Client: A tryptophan sits among the histidines on a strand-rich face of my target, adenosylmethionine decarboxylase from Pseudomonadota. The target sequence is: MTERLPPIVPPGQHLLIDFWGARHLTDLSRIEKALREAAEACGATILKLMLHGFGEGAGITGVAILAESHISIHTWPELDYAALDIFMCGACDPQKALPCLRAHFEPSTESIISHRRGGTSAQAIK

My starting minibinder is: SSSEERLRKEIRQARLERMIKFLAFLAEVLEEADEDEEPLIADTFDHLADEMEAEFEEMKDDFSPEQAAEFEREMQKLKDLLEEKRS

In silico complex, binder last:
């Protein structure tokens, strides 16, 4: 009987997310809430959160800075497109952010690429 | 199809353009950052800039020479600004 270790988090996990047909891409407060909930879902604490709008009705870029980690989002309302980037070190699992991000932005389709470094839990991250 | 390829290039270019603007914003925030925040913001800037430079090099030939020179100038200005603020 093989002992199941707790999920081994590689030294760094990088999750690259494309949301197509996404909504709410000009709503600063909703985007802020999404980033805070994403960090909470991953078990991370936000050290600083910065949002920057590029004009009325234009896209928004936001970054949540975490201890040795970050979550970023860039929105293009003119394309119904959002690009999110989640980099987590330590025990945090960026995959845990996906359900709340999907709920906040309601994409029609998505593309997700995951990169990880060293660790024995490849099958758990697939 | 050439339509899918064109759209993909447009999206990649839009991402690079947005990243330059965001890095400029981070440089502004860094100017006002306190001692506790400065290393966090600077490390984030460095990470994003490295990712953007790698992406730009992969698609450099998709830009006109003028566009490529503009991206290179903007990147150098931002990196110089970051180094000045870290001093």
């Amino acid at each position: 009987m093989t002992e199941r270790l707790p999920p081994i988090v590689p030294p760094g996990q990088h999750l690259l997310i494309d949301f197509w047909g996404a909504r709410h891409l000009t709503d600063l407060s909703r985007i802020e809430k999404a980033l805070r909930e994403a960090a909470e879902a991953c078990g991370a604490t936000i050290l600083k959160l910065m949002l920057h709008g590029f004009g009325e009705g234009a896209g928004i870029t936001g970054v949540a800075i975490l201890a040795e980690s970050h979550i970023s989002i860039h929105t293009w309302p003119e394309l119904d497109y959002a690009a999110l980037d989640i980099f987590m070190c330590g025990a945090c699992d960026p995959q845990k952010a996906l359900p709340c991000l999907r709920a906040h932005f309601e994409p029609s389709t998505e593309s997700i690429i995951s990169h990880r470094r060293g660790g024995t839990s490849a099958q758990a991250i697939k | 199809s050439s339509s899918e390829e064109r759209l993909r290039k447009e999206i990649r270019q839009a991402r690079l353009e947005r990243m330059i603007k965001f890095l400029a914003f981070l440089a502004e925030v860094l100017e006002e950052a306190d001692e506790d925040e400065e290393p966090l913001i600077a490390d984030t800037f460095d990470h994003l800039a490295d990712e953007m430079e790698a992406e730009f090099e992969e698609m450099k030939d998709d830009f006109s020479p003028e566009q490529a020179a503009e991206f290179e100038r903007e990147m150098q200005k931002l990196k110089d600004l970051l180094e000045e603020k870290r001093s």

Consultant: That tryptophan is the target's W76, and the binder lays two helices across this face. Every structure here, and every gain, loss or tie, is computed rather than measured.

Client: What does T44→W do in the binder's second helix?

Consultant: Predicted affinity is lower. Threonine only grazes the target's V63 and I65, and tryptophan may be too bulky there. The variant cannot be placed reliably, so its contacts are uncertain.

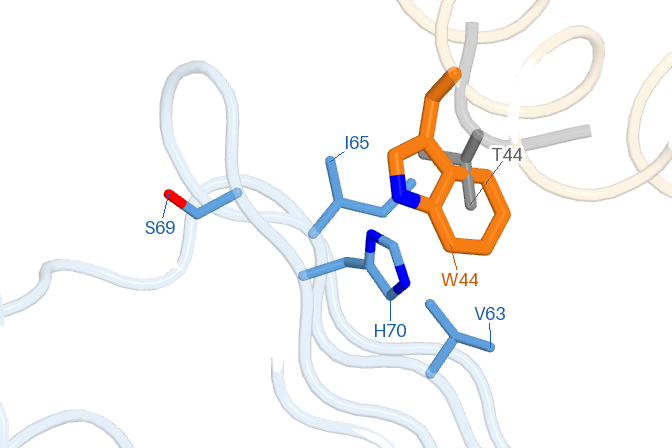
T44→W, overlaid on the earlier pose near target V63, I65 and H70, with the old side chain gray, the new one orange and target residues blue. Throughout, dashed lines are the polar contacts of just the one model drawn; the text follows the consensus of the predictions, so the two can differ.

Client: And R18→L, in the first helix?

Consultant: Predicted affinity is about the same. Arginine lies against target F54, H74 and W76 and hydrogen-bonds to the T75 backbone. Leucine keeps only H74 and W76, where its nonpolar surface may compensate. The starting design remains the current lead.

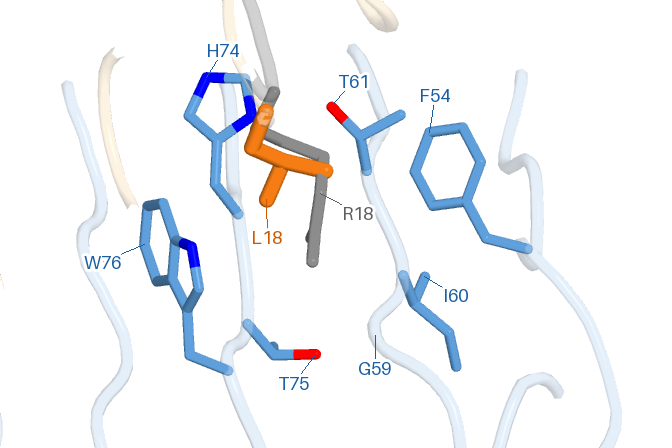
R18→L beside target F54, H74, T75 and W76.

Client: What about its neighbor, M19→Y?

Consultant: Predicted affinity is much higher, making this the current lead. Both side chains touch target H74, but an aromatic ring may fit the histidine better. Elsewhere, binder R18 gains a hydrogen bond to the target's I60 backbone, and binder T44 and F45 reach target H70 and M50. Some other packing is lost, so the benefit may involve a wider resettling.

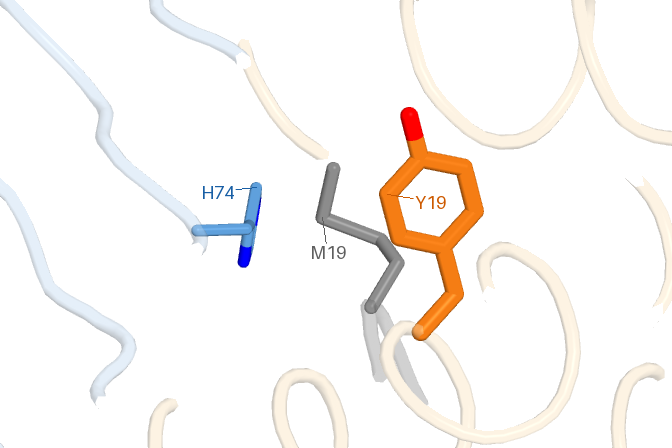
M19→Y beside target H74.

Client: With Y19 in place, how does R18→P/E35→P fare?

Consultant: Predicted affinity is far lower. Proline at 18 gives up target H74 and the backbone bonds to I60 and T75, and may distort the helix. The binder's loop position 35 has no stable target contact either way, but the two effects cannot be separated.

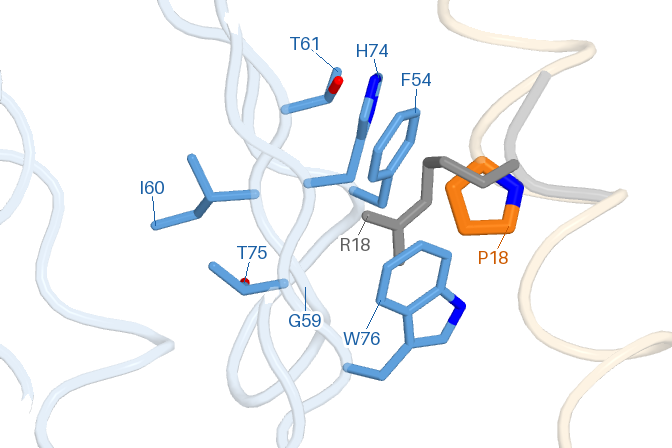
R18→P near target F54, I60, H74, T75 and W76.

Client: What happens with R18→Q?

Consultant: It gives much lower predicted affinity. Glutamine retains the packing on target F54, H74 and W76 and the bond to I60, but not the bond to T75. Since leucine was tolerated earlier without that bond, the contacts alone don't explain the drop.

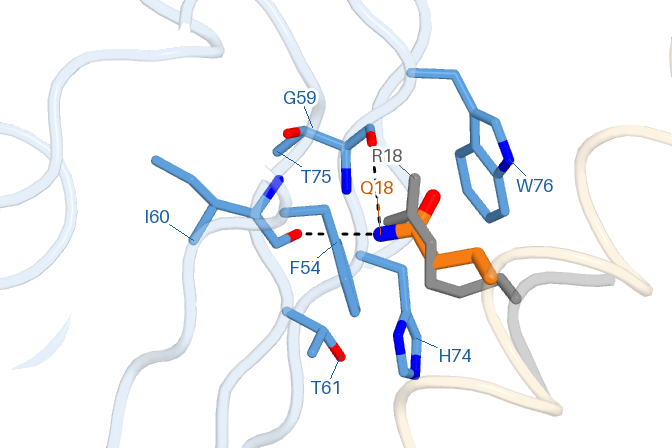
R18→Q among target F54, I60, H74, T75 and W76.

Client: And R18→S/E37→D?

Consultant: Predicted affinity is far lower. Serine reaches only target W76 and makes neither backbone bond. On the second helix, aspartate preserves glutamate's salt bridge to target K48. That points toward the small serine, though neither change is isolated.

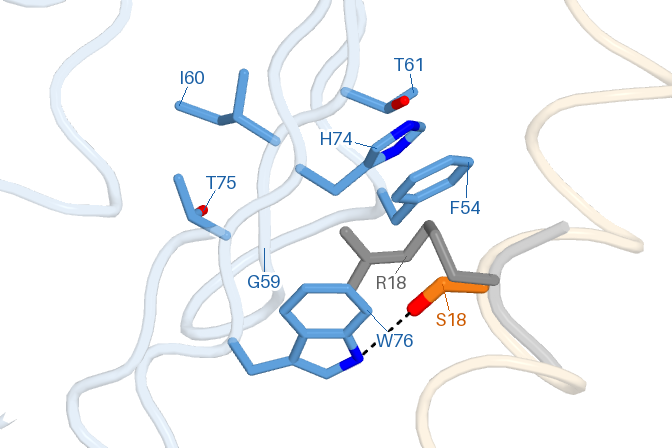
R18→S near target F54, H74 and W76.

Client: What does L48→N do on the second helix?

Consultant: The predicted affinity is lower by a wide margin. Leucine rests on target V63 and H70, whereas asparagine just brushes V63. A polar amide is probably a poor cover for this partly hydrophobic patch.

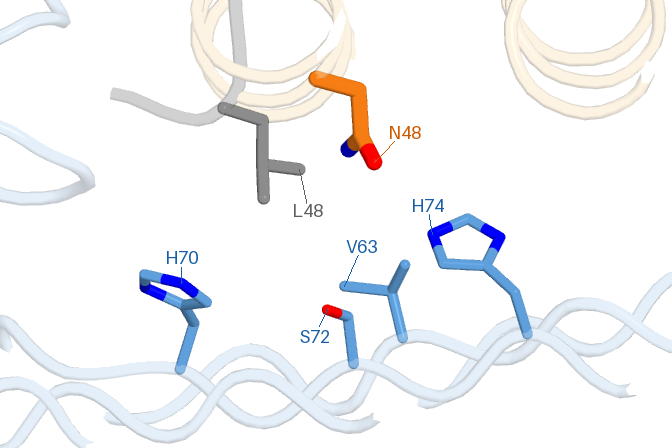
L48→N near target V63 and H70.

Client: How about T44→V, a turn away?

Consultant: Predicted affinity is much lower. Threonine contacts target I65 and H70, while valine contacts V63 and I65. Binder F22 also slips off target H74. The two side chains are similar in size, so threonine's hydroxyl may matter beside the histidine, although no hydrogen bond is evident.

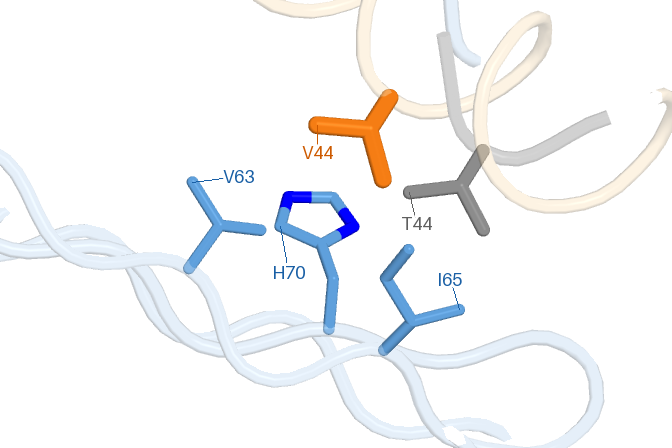
T44→V near target V63, I65 and H70.

Client: And reversing a charge with R18→E?

Consultant: That leaves predicted affinity far lower. Glutamate still touches target F54 and W76 but loses H74 and both backbone bonds. Unlike arginine, a carboxylate cannot donate hydrogen bonds to backbone carbonyls, which may contribute.

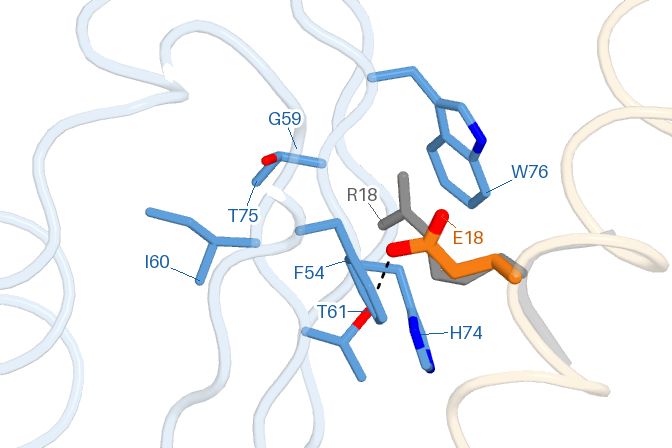
R18→E near target F54, I60, H74, T75 and W76.

Client: What about F22→I, in the first helix?

Consultant: Predicted affinity is much lower. Phenylalanine covers target T61, G62 and H74, while isoleucine meets T61, V63 and S72. The binder shifts, pulling its R15 off target W76 and its R18 off F54. The flat ring probably helps seat the helix.

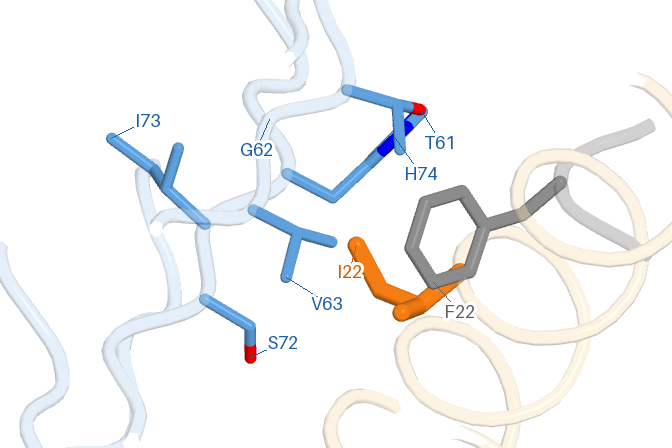
F22→I near target T61, G62, V63, S72 and H74.

Client: And next door, K21→Q?

Consultant: Predicted affinity is essentially unchanged, so the current lead keeps lysine. Both residues lean on target F54, suggesting that this contact needs no positive charge.

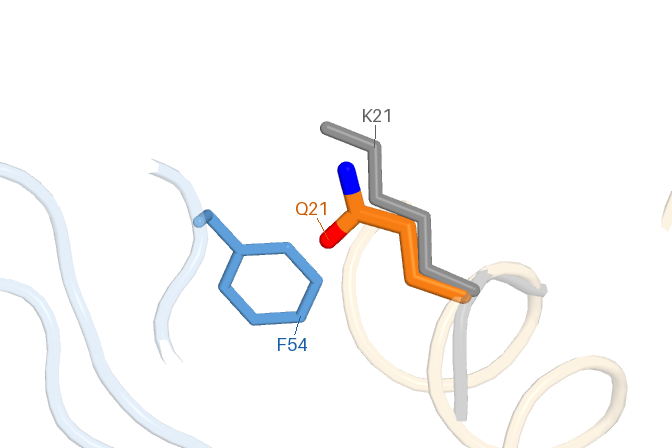
K21→Q beside target F54.

Client: What comes of F25→W/L40→M, one change in each helix?

Consultant: Predicted affinity is higher, and both changes join Y19 in the current lead. Tryptophan keeps phenylalanine's contacts with target M50 and H52 and extends over L51, T61 and G62, while binder F22 leaves G62. Methionine keeps leucine's contacts with target L47 and I65 and adds K48. Broader coverage of the strands plausibly helps, but neither change can be credited alone.

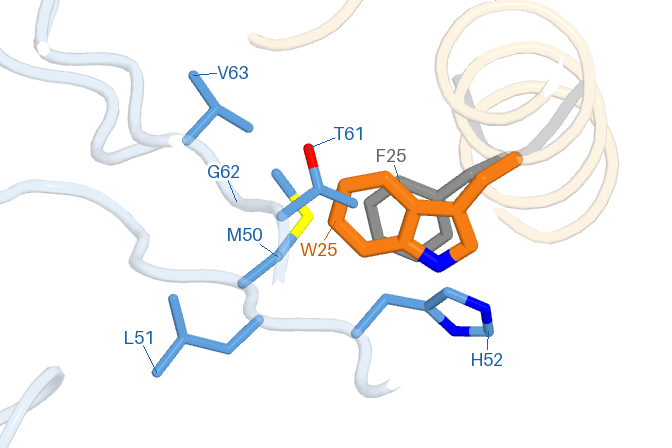
F25→W against target M50, L51, H52, T61 and G62.

Client: What about A14→I/R15→I in the first helix?

Consultant: This pair has lower predicted affinity. Binder position 14 trades target W76 for L79. Isoleucine at 15 packs against target W76 and Y81, but cannot make arginine's salt bridge to D18 or its hydrogen bond to Y81. Losing those polar links is a likely cost, though either change could contribute.

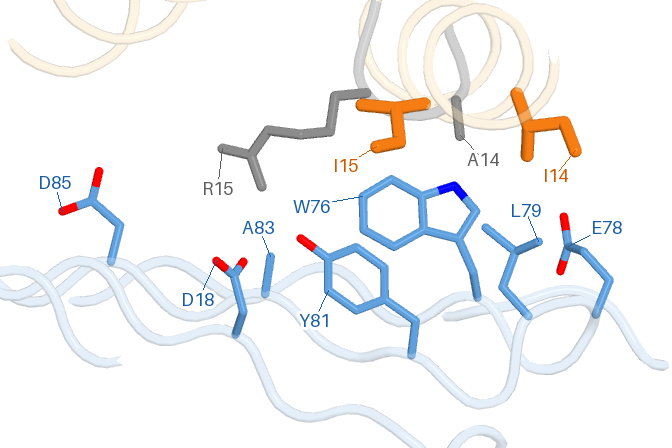
A14→I/R15→I near target D18, W76, L79 and Y81.

Client: And F45→M on the second helix?

Consultant: Predicted affinity holds about level. Phenylalanine touches target M50, while methionine has no lasting target contact, so that packing seems dispensable. F45 stays.

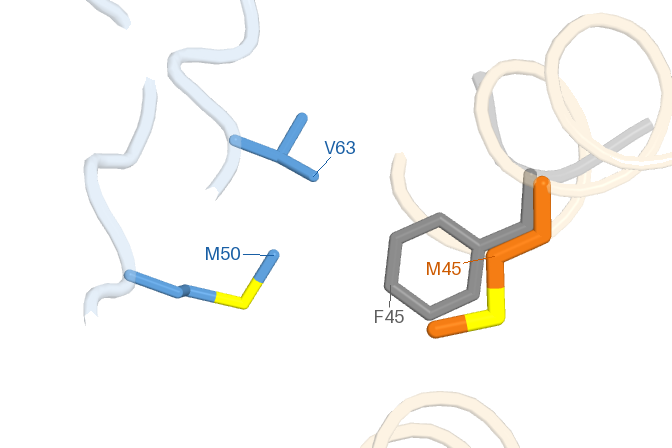
F45→M near target M50 and V63.

Client: How does I41→F do, on the same helix?

Consultant: There is little difference in predicted affinity, and I41 stays. The ring adds target M50 to isoleucine's contacts with K48 and I65, but binder E37 stops packing against target K48. These effects may offset each other.

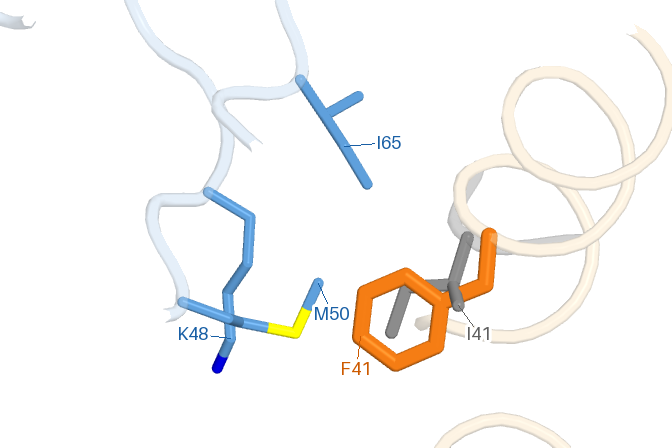
I41→F beside target K48, M50 and I65.

Client: What about R18→Q/T44→V on the current lead?

Consultant: Predicted affinity is far lower. Glutamine keeps the packing on target F54, H74 and W76 but loses both backbone bonds. Valine touches target I65 and H70, just as threonine does. Each change was unfavorable alone on the previous lead, so both may contribute.

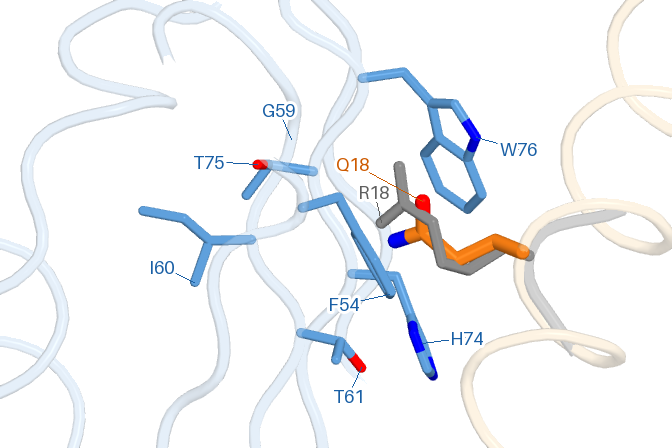
R18→Q, from the paired variant, near target F54, I60, H74, T75 and W76.

Client: And R18→Q alone on this lead?

Consultant: Predicted affinity is lower, though less so than with the pair, suggesting that valine adds a cost. Glutamine keeps arginine's packing and the bond to the target's T75 backbone, but loses the bond to I60. It may be too short to bridge both.

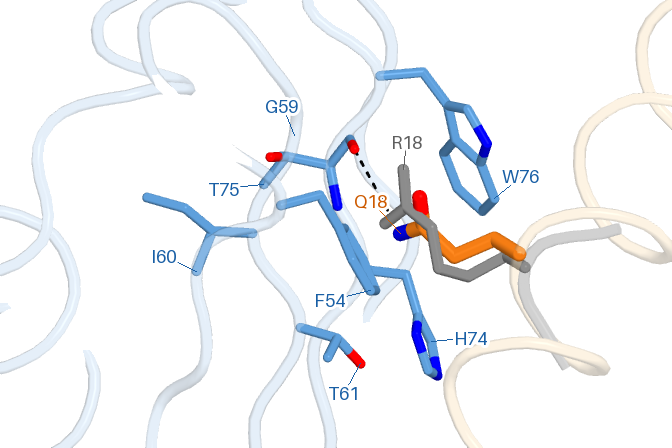
R18→Q among target F54, I60, H74, T75 and W76.

Client: Which design comes out best overall?

Consultant: The one carrying M19→Y/F25→W/L40→M. Its predicted affinity is much higher than the starting design's, and its interface is modelled with confidence. Its sequence is: SSSEERLRKEIRQARLERYIKFLAWLAEVLEEADEDEEPMIADTFDHLADEMEAEFEEMKDDFSPEQAAEFEREMQKLKDLLEEKRS

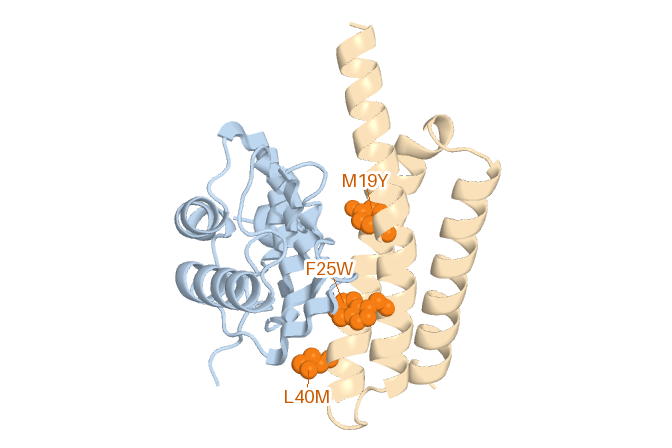
The final complex, with the target pale blue, the binder pale orange and the side chains that differ from the start as orange spheres.

Client: So what does this target want from a binder?

Consultant: On the first helix, the predictions favor aromatic side chains: Y19 and F22 against target H74, and W25 across M50 and H52. They favor arginine at 18, packed against target F54, H74 and W76 and bonded to the backbone. Leucine was tolerated there in the starting design, but glutamine and glutamate fare poorly, as do the pairs containing proline or serine. Binder R15, linked to target D18 and Y81, also appears worth keeping alongside the small A14.

On the second helix, they favor T44 and a hydrophobic L48 by target H70, with M40, tested only together with W25, over L47 and I65. Binder positions 21, 41 and 45 each tolerate the alternative tried. The predictions argue against tryptophan or valine at 44, a polar amide at 48, and replacing the ring at 22 with isoleucine.